The target in these notes is a putative anti-sigma regulatory factor, annotated as a serine/threonine protein kinase, from Rhodococcus sp. AW25M09. The sequence shown may be only one domain of it.

Target sequence: MTHPPSLQRWSHTAQAESNVATTIRRRLHSWVLELGVDRSLVDDIVLGVYEALANVVEHAYSSAPETGTMTITVTYEHETLTVTISDTGTWRPPTPTTGRSHGLQLAAAVADDLSVDHRPGLGTVVTAVWSRPLAAAGRT

The binder is a small designed protein of 94 residues, and it begins as follows.

Starting binder sequence: MSSDYEIYYDPKNEEYRAEFPKVGAIIIVFETENGNYQVSVITGEREKWIVIKPKLSKEEIKKKIRKLLEDFPQLGEETLELLVEIVLEMKRER

The predicted pose of the binder on its target:
């Protein structure tokens, strides 16, 4: 065994702005490479997570002069990568005719699991999961 | 005998709907553009949804739907079996 499983986590809370989302994307890219994520998954993870961040930025920008905040938490534990993106907005997307995965189509396609929870007064939480994402030893 | 819920297909929105008026819940199940299945639970102003890949077994589908429904204890255990059957029916239709 090269490395036993261990908890690795980082979290960042900032204003929901495009430059912050871009900075997070670059940090995530470096972090998943350092973690040893399989090359076939790196771009998918980064792009899917960036799509979710961009959704938060678009909602905060379109609804108020001052932006709300967003929090990303990235956890690797028990051979599972979990990314959670939450905002503090009080908005809810319209639901009766828009229950589709608008703005999260890529994340839904590339993640092993995706859930989205719109809670009144608590904002929205997007959770994306990849099972066993690390490259096997001695494989490229 | 009338039941505590109604299930129907809405052709305008291309989705199955299950309505639970006594507990104020609506559940929507549809095929996404990527060929996955979305299960959305709507109660008041809250909506929670998951995406289910078509390759999953019945047991895996049931596990994911059970986890979703843990946040909605007002929906009885029969709701789990109902949603599993809707997803399985959609799979058979492909």
């Amino acid at each position: 065994m090269t490395h036993p499983p261990s908890l690795q986590r980082w979290s960042h809370t900032a204003q929901a702005e495009s430059n912050v989302a871009t900075t997070i994307r670059r940090r995530l890219h470096s972090w998943v490479l350092e973690l040893g994520v399989d090359r076939s998954l790196v771009d998918d993870i980064v792009l899917g997570v960036y799509e979710a961040l961009a959704n938060v930025v678009e909602h905060a920008y379109s609804s108020a002069p001052e932006t709300g905040t967003m929090t990303i938490t990235v956890t690797y534990e028990h051979e599972t990568l979990t990314v959670t993106i939450s905002d503090t907005g009080t908005w809810r997307p319209p639901t009766p005719t828009t229950g589709r995965s608008h703005g999260l189509q890529l994340a839904a396609a590339v993640a092993d699991d995706l859930s989205v929870d719109h809670r009144p007064g608590l904002g929205t939480v997007v959770t994306a999961v990849w099972s066993r994402p690390l490259a096997a030893a001695g494989r490229t | 005998m009338s039941s505590d819920y109604e299930i129907y297909y809405d052709p305008k929105n291309e989705e199955y709907r299950a309505e639970f008026p006594k507990v104020g819940a609506i559940i929507i199940v549809f095929e996404t553009e990527n060929g996955n299945y979305q299960v959305s639970v709507i109660t008041g102003e809250r909506e929670k949804w998951i995406v289910i890949k078509p390759k999953l077994s019945k047991e895996e589908i049931k596990k994911k739907i059970r986890k979703l429904l843990e946040d909605f204890p007002q929906l009885g255990e029969e709701t789990l079996e109902l949603l599993v059957e809707i997803v399985l029916e959609m799979k058979r239709e492909r």

The site on the target has three parts. A strand running from Asp112 to Arg119 offers alternating chemistry: Asp113 and Asp117 are acidic, Leu114 and Val116 are greasy, and Arg119 is basic. Beside it lies a helical patch with His102, Leu104, Gln105, Leu106, Ala108 and Ala109. Loops around Pro93 to Arg100, together with Ala111 and Pro120, complete the surface. The starting binder lays its own strand, residues 46 to 51, along the target strand, with Trp49 over the greasy part and charged residues toward the edges.

All structures and all outcomes here are computed: each verdict on binding reflects how a structure prediction model rates the modelled interface, and nothing has been measured. Each step is compared with the working design, meaning the best version so far.

The first step combines three mutations in the binder: Ser3Glu, Asn13Lys and Arg46Tyr. Ser3 has no lasting contact with the target. Asn13, in a loop, uses its backbone to hydrogen-bond target Arg100. Arg46, on the central strand, forms a salt bridge with target Asp117 and packs on Arg119 and Pro120, despite sharing a charge with Arg119. Together the mutations likely make the binder much looser than the working design, which stays unchanged. The model finds no placement it trusts, so the new contacts cannot be read. One plausible factor is that tyrosine lacks the positive charge that pairs with Asp117, but the three mutations are not separated.

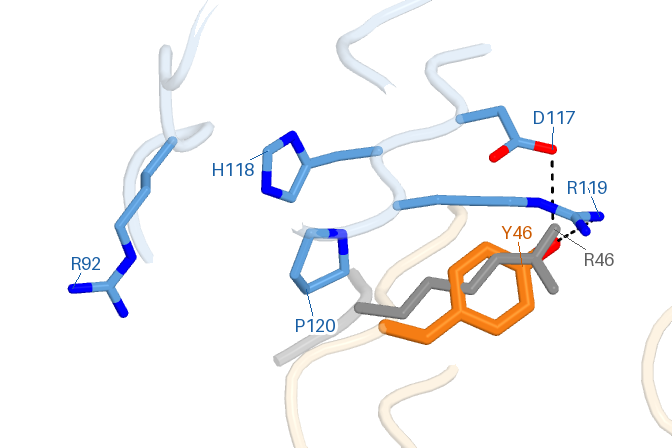
Binder mutation Arg46Tyr near target residues Asp117, Arg119 and Pro120, with the old side chain in gray, the new one in orange and the target's residues in blue. These views use one predicted model apiece and draw its polar contacts as dashes; the description keeps to bonds found in a majority of the models.

The second step pairs Gln38Ala with Arg46Asn. Gln38 sits on a neighboring binder strand, and its side chain hydrogen-bonds the backbone of target Ser101; Arg46 has the role just described. The double variant looks like a much worse binder than the working design, by prediction, and is set aside. Again no reliable pose emerges. Asparagine is polar but uncharged, so the loss of the charge pair with Asp117 may contribute here too; alanine also cannot replace the side-chain hydrogen bond of Gln38.

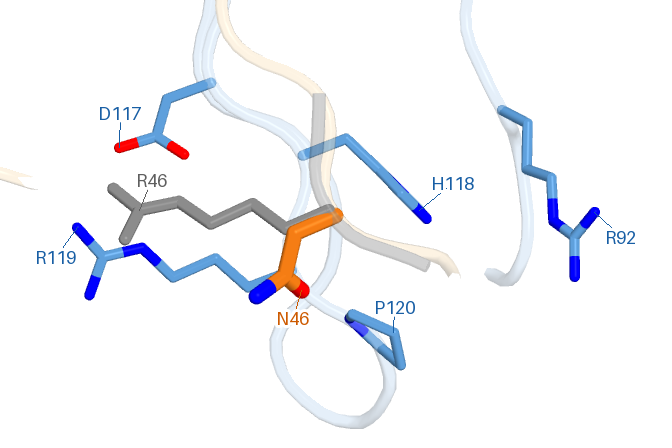
Binder mutation Arg46Asn beside target residues Asp117, Arg119 and Pro120.

The third step brings in Asp4Glu and Asn34Gln. Asp4 lies in a loop away from the target. Asn34, in another loop, only grazes target Gln105 and Ala109. For the binder in complex with the target, this pair is predicted to be an affinity-enhancing change, and both mutations are carried forward. Gln34 now packs on Gln105 and Ala109, while Glu4 still touches nothing lastingly. Nearby, binder Thr32 packs on Gln105 and Gln38 hydrogen-bonds it, although Val51 gives up a backbone hydrogen bond with Leu114. The longer side chain at 34 probably helps by reaching the helical patch more fully.

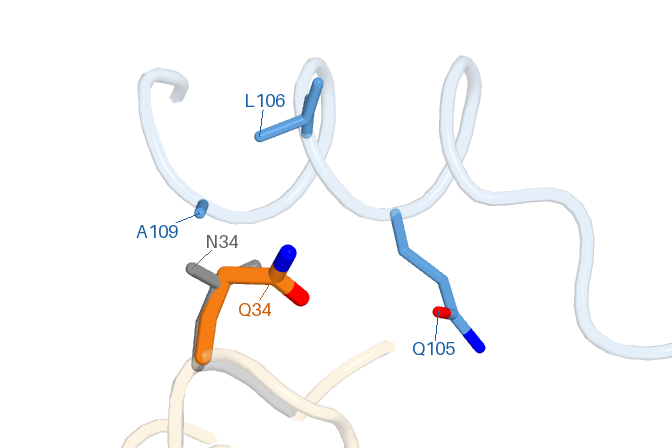
Binder mutation Asn34Gln facing target residues Gln105, Leu106 and Ala109.

The fourth step tests Thr32Asn with Ile50Leu. In the working design, Thr32 packs on target Gln105, and Ile50, on the central strand, packs on Ser115. When the two are introduced, binding to the target is predicted to decline, and neither is kept. Asn32 loses its hold on Gln105, and Gln38 loses its hydrogen bond to the same residue. Leu50 still packs on Ser115, and the Val51 backbone bond to Leu114 returns without rescuing the prediction. The weaker grip on Gln105 is a reasonable suspect, though the mutations came together.

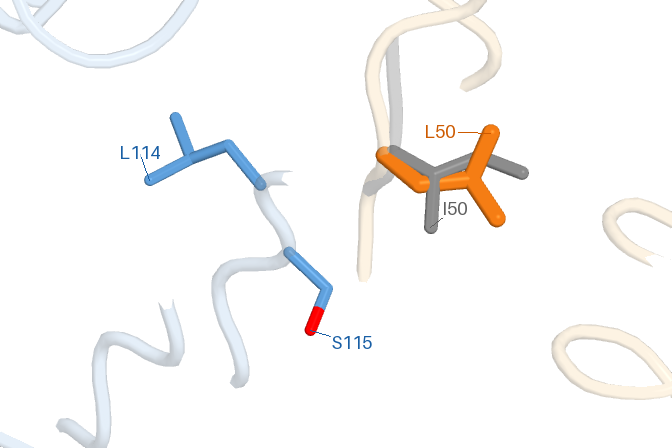
Binder mutation Ile50Leu over target residues Leu114 and Ser115.

The fifth step changes two neighbors, Glu45Arg and Arg46Lys. Glu45 packs on target Pro120, and Arg46 holds its salt bridge with Asp117 while packing on Arg119. The consequence for the complex is a large predicted loss, so the working design stands. Lys46 still packs on Arg119, but its salt bridge with Asp117 is gone; Arg45 makes only light contact with Arg119 and Pro120. Position 46 thus keeps its positive charge yet loses the pairing, while a further positive charge arrives close to Arg119, which likely repels it.

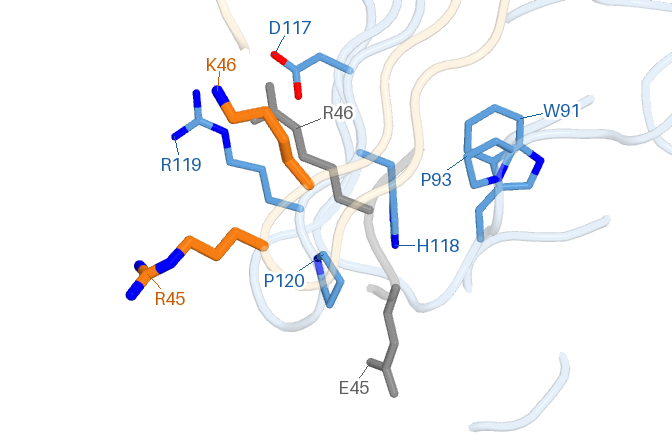
Binder mutations Glu45Arg and Arg46Lys around target residues Asp117, Arg119 and Pro120.

The sixth step replaces two more strand residues, Lys48Tyr and Trp49Phe. Lys48 packs on target Asp117. Trp49 packs on Leu104, Leu114 and Val116, and its backbone hydrogen-bonds that of Val116. This variant is expected to lose a great deal of affinity for the target, and it is not adopted. Phe49 keeps the backbone bond and the contact with Val116, and touches Ser101, but no longer packs on Leu104 or Leu114. Tyr48 packs on both Val116 and Asp117. The smaller aromatic ring at 49 probably covers less of the greasy surface, though Lys48Tyr may share the blame.

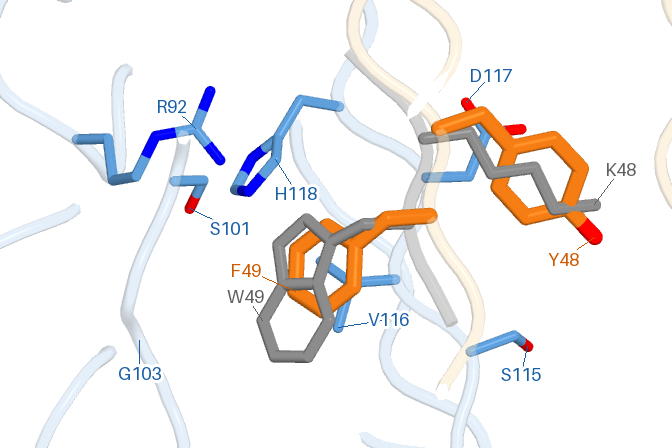
Binder mutations Lys48Tyr and Trp49Phe with target residues Ser101, Val116 and Asp117.

The seventh step joins Met1Asn to Gln34Leu. Met1 sits at the chain's start, clear of the target; Gln34 packs on target Gln105 and Ala109. The pair likely makes the binder tighter than the working design, and both mutations are carried forward. Asn1 remains without a target contact. Leu34 exchanges its earlier neighbors for packing on Leu106. A nonpolar side chain meeting another nonpolar one is a sensible explanation, even though the number of target residues touched does not rise.

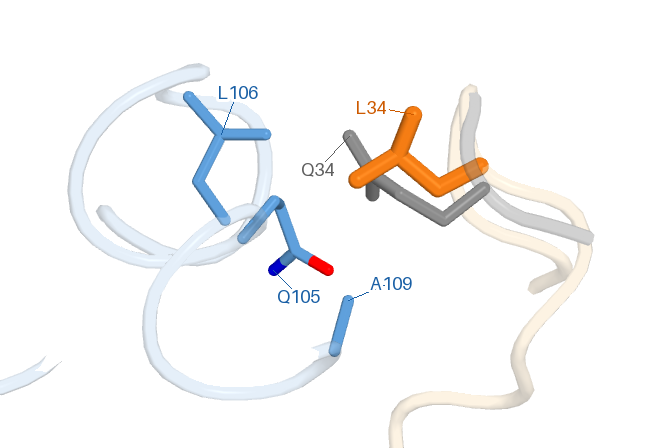
Binder mutation Gln34Leu near target residues Gln105, Leu106 and Ala109.

The eighth step makes three conservative-looking mutations: Glu15Gln, Arg46Lys and Glu47Asp. Glu15, on an outer strand, forms a salt bridge with target Arg100. Arg46 pairs with Asp117 and packs on Arg119, and the backbone of Glu47 hydrogen-bonds that of His118. The triple variant looks like a much worse binder than the working design, by prediction, and is dropped. Gln15 merely brushes Pro96 and Thr97, Lys46 again fails to keep the salt bridge, and Glu45 loses its packing on Pro120. Asp47 preserves the backbone bond. Two lost charge pairs offer a likely reason, without saying which matters more.

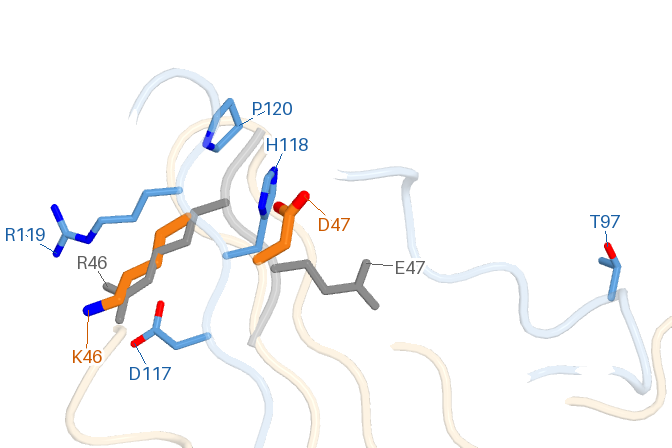
Binder mutations Arg46Lys and Glu47Asp near target residues Asp117, His118 and Arg119.

The ninth step couples Phe30Leu with Glu33Pro. Phe30 packs on target Arg100, and Glu33, in the loop before position 34, now hydrogen-bonds His102. For the binder in complex with the target, this is predicted to be an affinity-reducing change, and the working design is retained. Neither new residue holds a lasting contact. Proline's side chain cannot form the hydrogen bond that glutamate makes, and leucine lacks the aromatic ring that met Arg100; either loss could contribute.

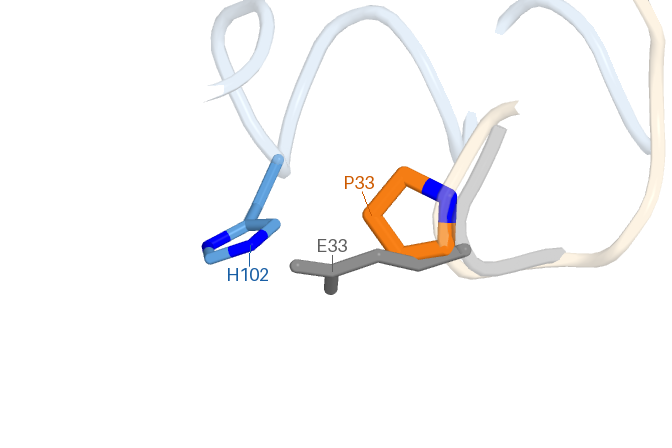
Binder mutation Glu33Pro opposite target residue His102.

The tenth step combines Leu34Val with Asp71Lys. Leu34 packs on target Leu106. Asp71, on a binder helix, lies close to target Asp117, a like charge. When both are introduced, predicted binding to the target declines sharply, and the working design keeps its leucine and aspartate. Val34 only skims Ala109, and Lys71 finds no stable partner. Thr32 and Gln38 also lose their contacts with Gln105. Valine's smaller side chain probably fills the helical patch less well, while removing the like charge at 71 does not compensate.

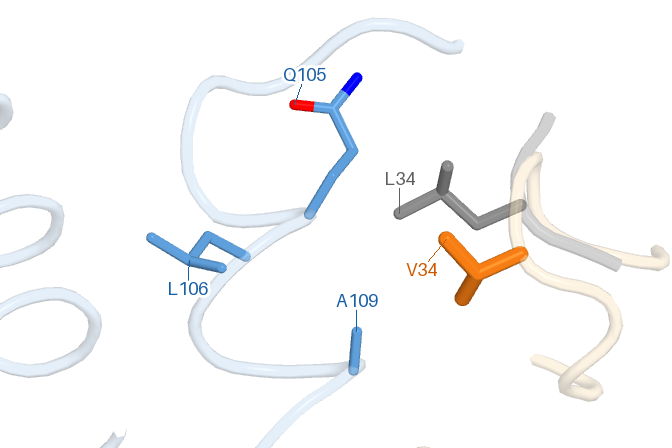
Binder mutation Leu34Val beside target residues Gln105, Leu106 and Ala109.

The eleventh step introduces Phe30Tyr and Ile50Met. Phe30 packs on target Arg100 and Ile50 on Ser115. The consequence for the complex is a predicted loss, and neither mutation is retained. Yet Tyr30 still packs on Arg100, Met50 still packs on Ser115, and Val51 regains its backbone bond with Leu114. These contacts do not explain the result, a useful reminder that a contact list is an incomplete account of an interface.

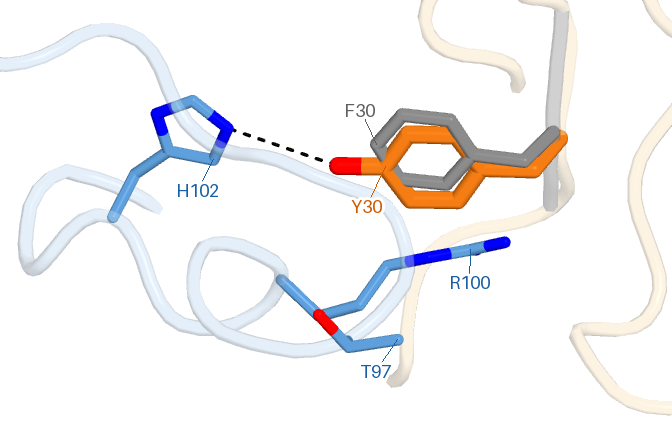
Binder mutation Phe30Tyr near target residues Thr97, Arg100 and His102.

The twelfth step pairs Glu33Asp with Lys53Met. Glu33 hydrogen-bonds target His102. Lys53, in the loop after the central strand, packs on Ala109, and its side chain hydrogen-bonds the backbone of Ala109 and Ala111. The variant is expected to lose much of its affinity for the target, so it goes no further. Asp33 keeps the bond to His102 and packs there as well, whereas Met53 has only a faint contact with Ala109. Methionine cannot supply the lysine's charged, hydrogen-bonding group, which is the likelier source of the loss.

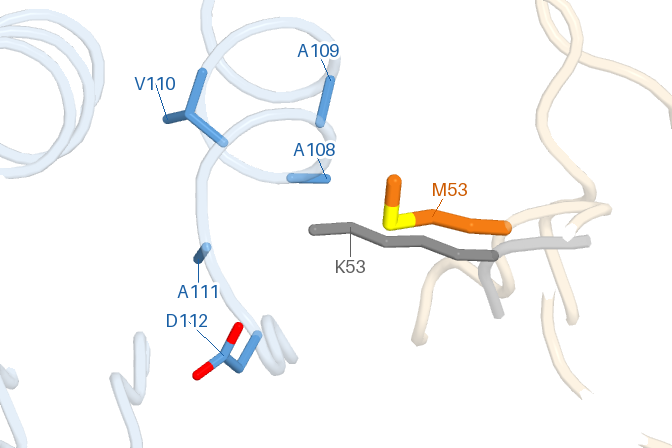
Binder mutation Lys53Met near target residues Ala109 and Ala111.

The thirteenth step changes two charged residues, Glu15Val and Lys48Ser. Glu15 forms a salt bridge with target Arg100, and Lys48 packs on Asp117. Together they likely make the binder much looser than the working design, which remains in place. Val15 lightly touches Pro96 and Arg100, while Ser48 hydrogen-bonds Asp117. Valine has no charge to pair with Arg100, a probable part of the loss; the new bond at 48 does not make up for it.

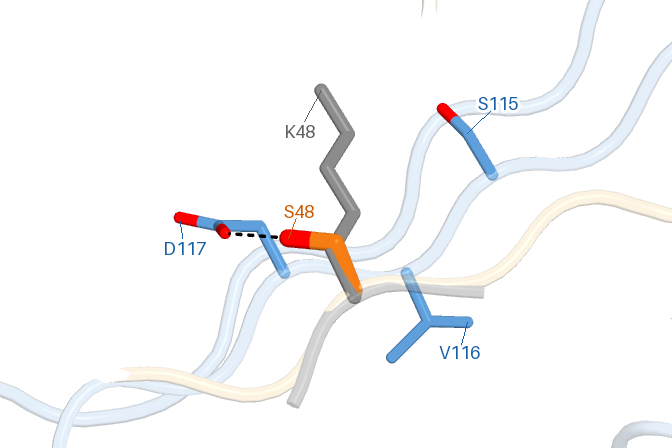
Binder mutation Lys48Ser close to target residues Ser115, Val116 and Asp117.

The fourteenth step joins Gln38Glu and Trp49Tyr. Gln38 hydrogen-bonds target Gln105, and Trp49 packs on Leu104, Leu114 and Val116 beside its backbone bond to Val116. By prediction, the variant looks like a much worse binder than the working design, and both mutations are discarded. Tyr49 keeps its backbone bond and its packing on Val116 but loses both leucines. Glu38 has no firm contact, and Thr32 loses Gln105. Tyrosine's smaller, more polar ring likely suits the greasy surface less well than tryptophan's.

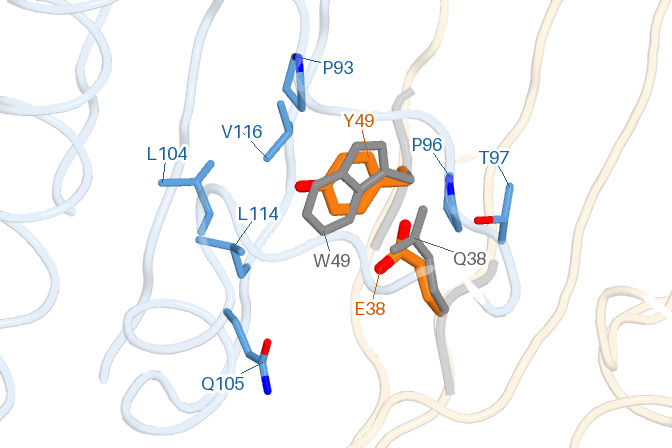
Binder mutations Gln38Glu and Trp49Tyr with target residues Leu104, Gln105, Leu114 and Val116.

The fifteenth step returns to Phe30Leu, now with Glu45Asp. Phe30 packs on target Arg100, and Glu45 packs on Pro120. For the binder in complex with the target, the pair is predicted to be an affinity-reducing change, and the working design is unchanged. Leu30 grazes Pro96 and Thr97 instead of packing on Arg100, and Asp45 only lightly meets Arg119 and Pro120. Aspartate keeps the charge but is shorter, so reduced reach may matter at 45, alongside the lost aromatic contact at 30.

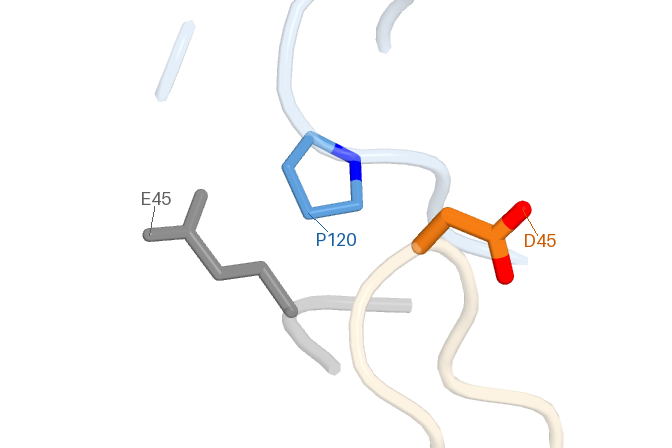
Binder mutation Glu45Asp near target residue Pro120, with the old binder laid onto the new pose.

The sixteenth step brings together Glu6Lys, Leu34Phe and Lys64Arg. Glu6, on the first strand, has no lasting target contact. Leu34 packs on target Leu106, and Lys64, on a helix, forms a salt bridge with Asp113. When the three are introduced, binding to the target is predicted to improve, and all are carried forward. Phe34 packs on His102, Gln105, Leu106 and Ala109 together. Arg64 preserves the salt bridge, and Lys6 still stands apart. The larger aromatic side chain at 34 is the most visible reason for the gain, although the other two mutations are not tested alone.

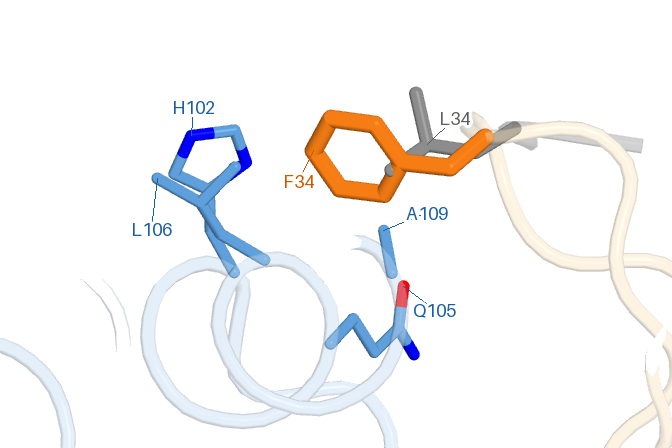
Binder mutation Leu34Phe among target residues His102, Gln105, Leu106 and Ala109.

The overall best is this last working design, which carries Met1Asn, Asp4Glu, Glu6Lys, Asn34Phe and Lys64Arg relative to the start. It is predicted to bind far better than the starting binder, with a confidently modelled interface.

Final binder sequence: NSSEYKIYYDPKNEEYRAEFPKVGAIIIVFETEFGNYQVSVITGEREKWIVIKPKLSKEEIKKRIRKLLEDFPQLGEETLELLVEIVLEMKRER

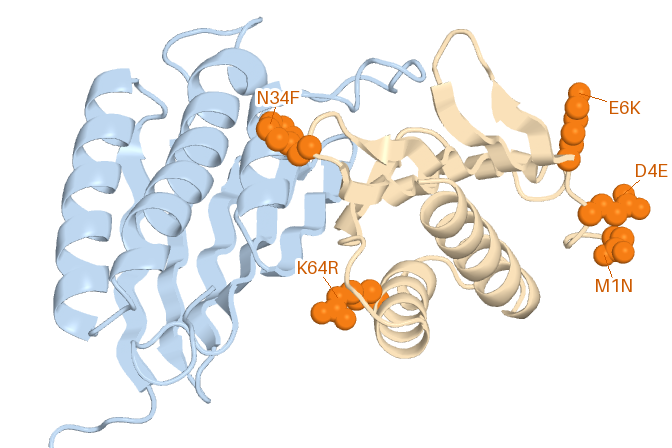
The whole final complex, with the target in pale blue, the binder in pale orange and the side chains that differ from the start as orange spheres.

What does this target want from a binder? The predictions favor a broad, nonpolar side chain at binder position 34, facing the helical patch around Leu106. Phenylalanine does best in this series; valine appears in a losing pair. At 49, tryptophan is favored over Leu104, Leu114 and Val116, since both smaller aromatics lose contact with the leucines, though each came with another mutation.

Around this greasy center, the predictions favor matched charges: arginine at 46 for Asp117, glutamate at 15 for Arg100, and a basic residue at 64 for Asp113. Lysine is a poor stand-in at 46 in both trials. Lysine at 53 is best kept for its bonds to the target backbone, and glutamate at 45 for its packing on Pro120. Phenylalanine at 30 and isoleucine at 50 also seem worth keeping, but the contacts do not fully say why.

The things to avoid are uncharged replacements at 15 and 46, extra positive charge near Arg119, and polar or undersized side chains against the leucines. Restoring one backbone bond, such as Val51 to Leu114, is no sign of success: it reappears in several losing variants. Because most mutations came in groups, these remain leanings of the model, not proven rules.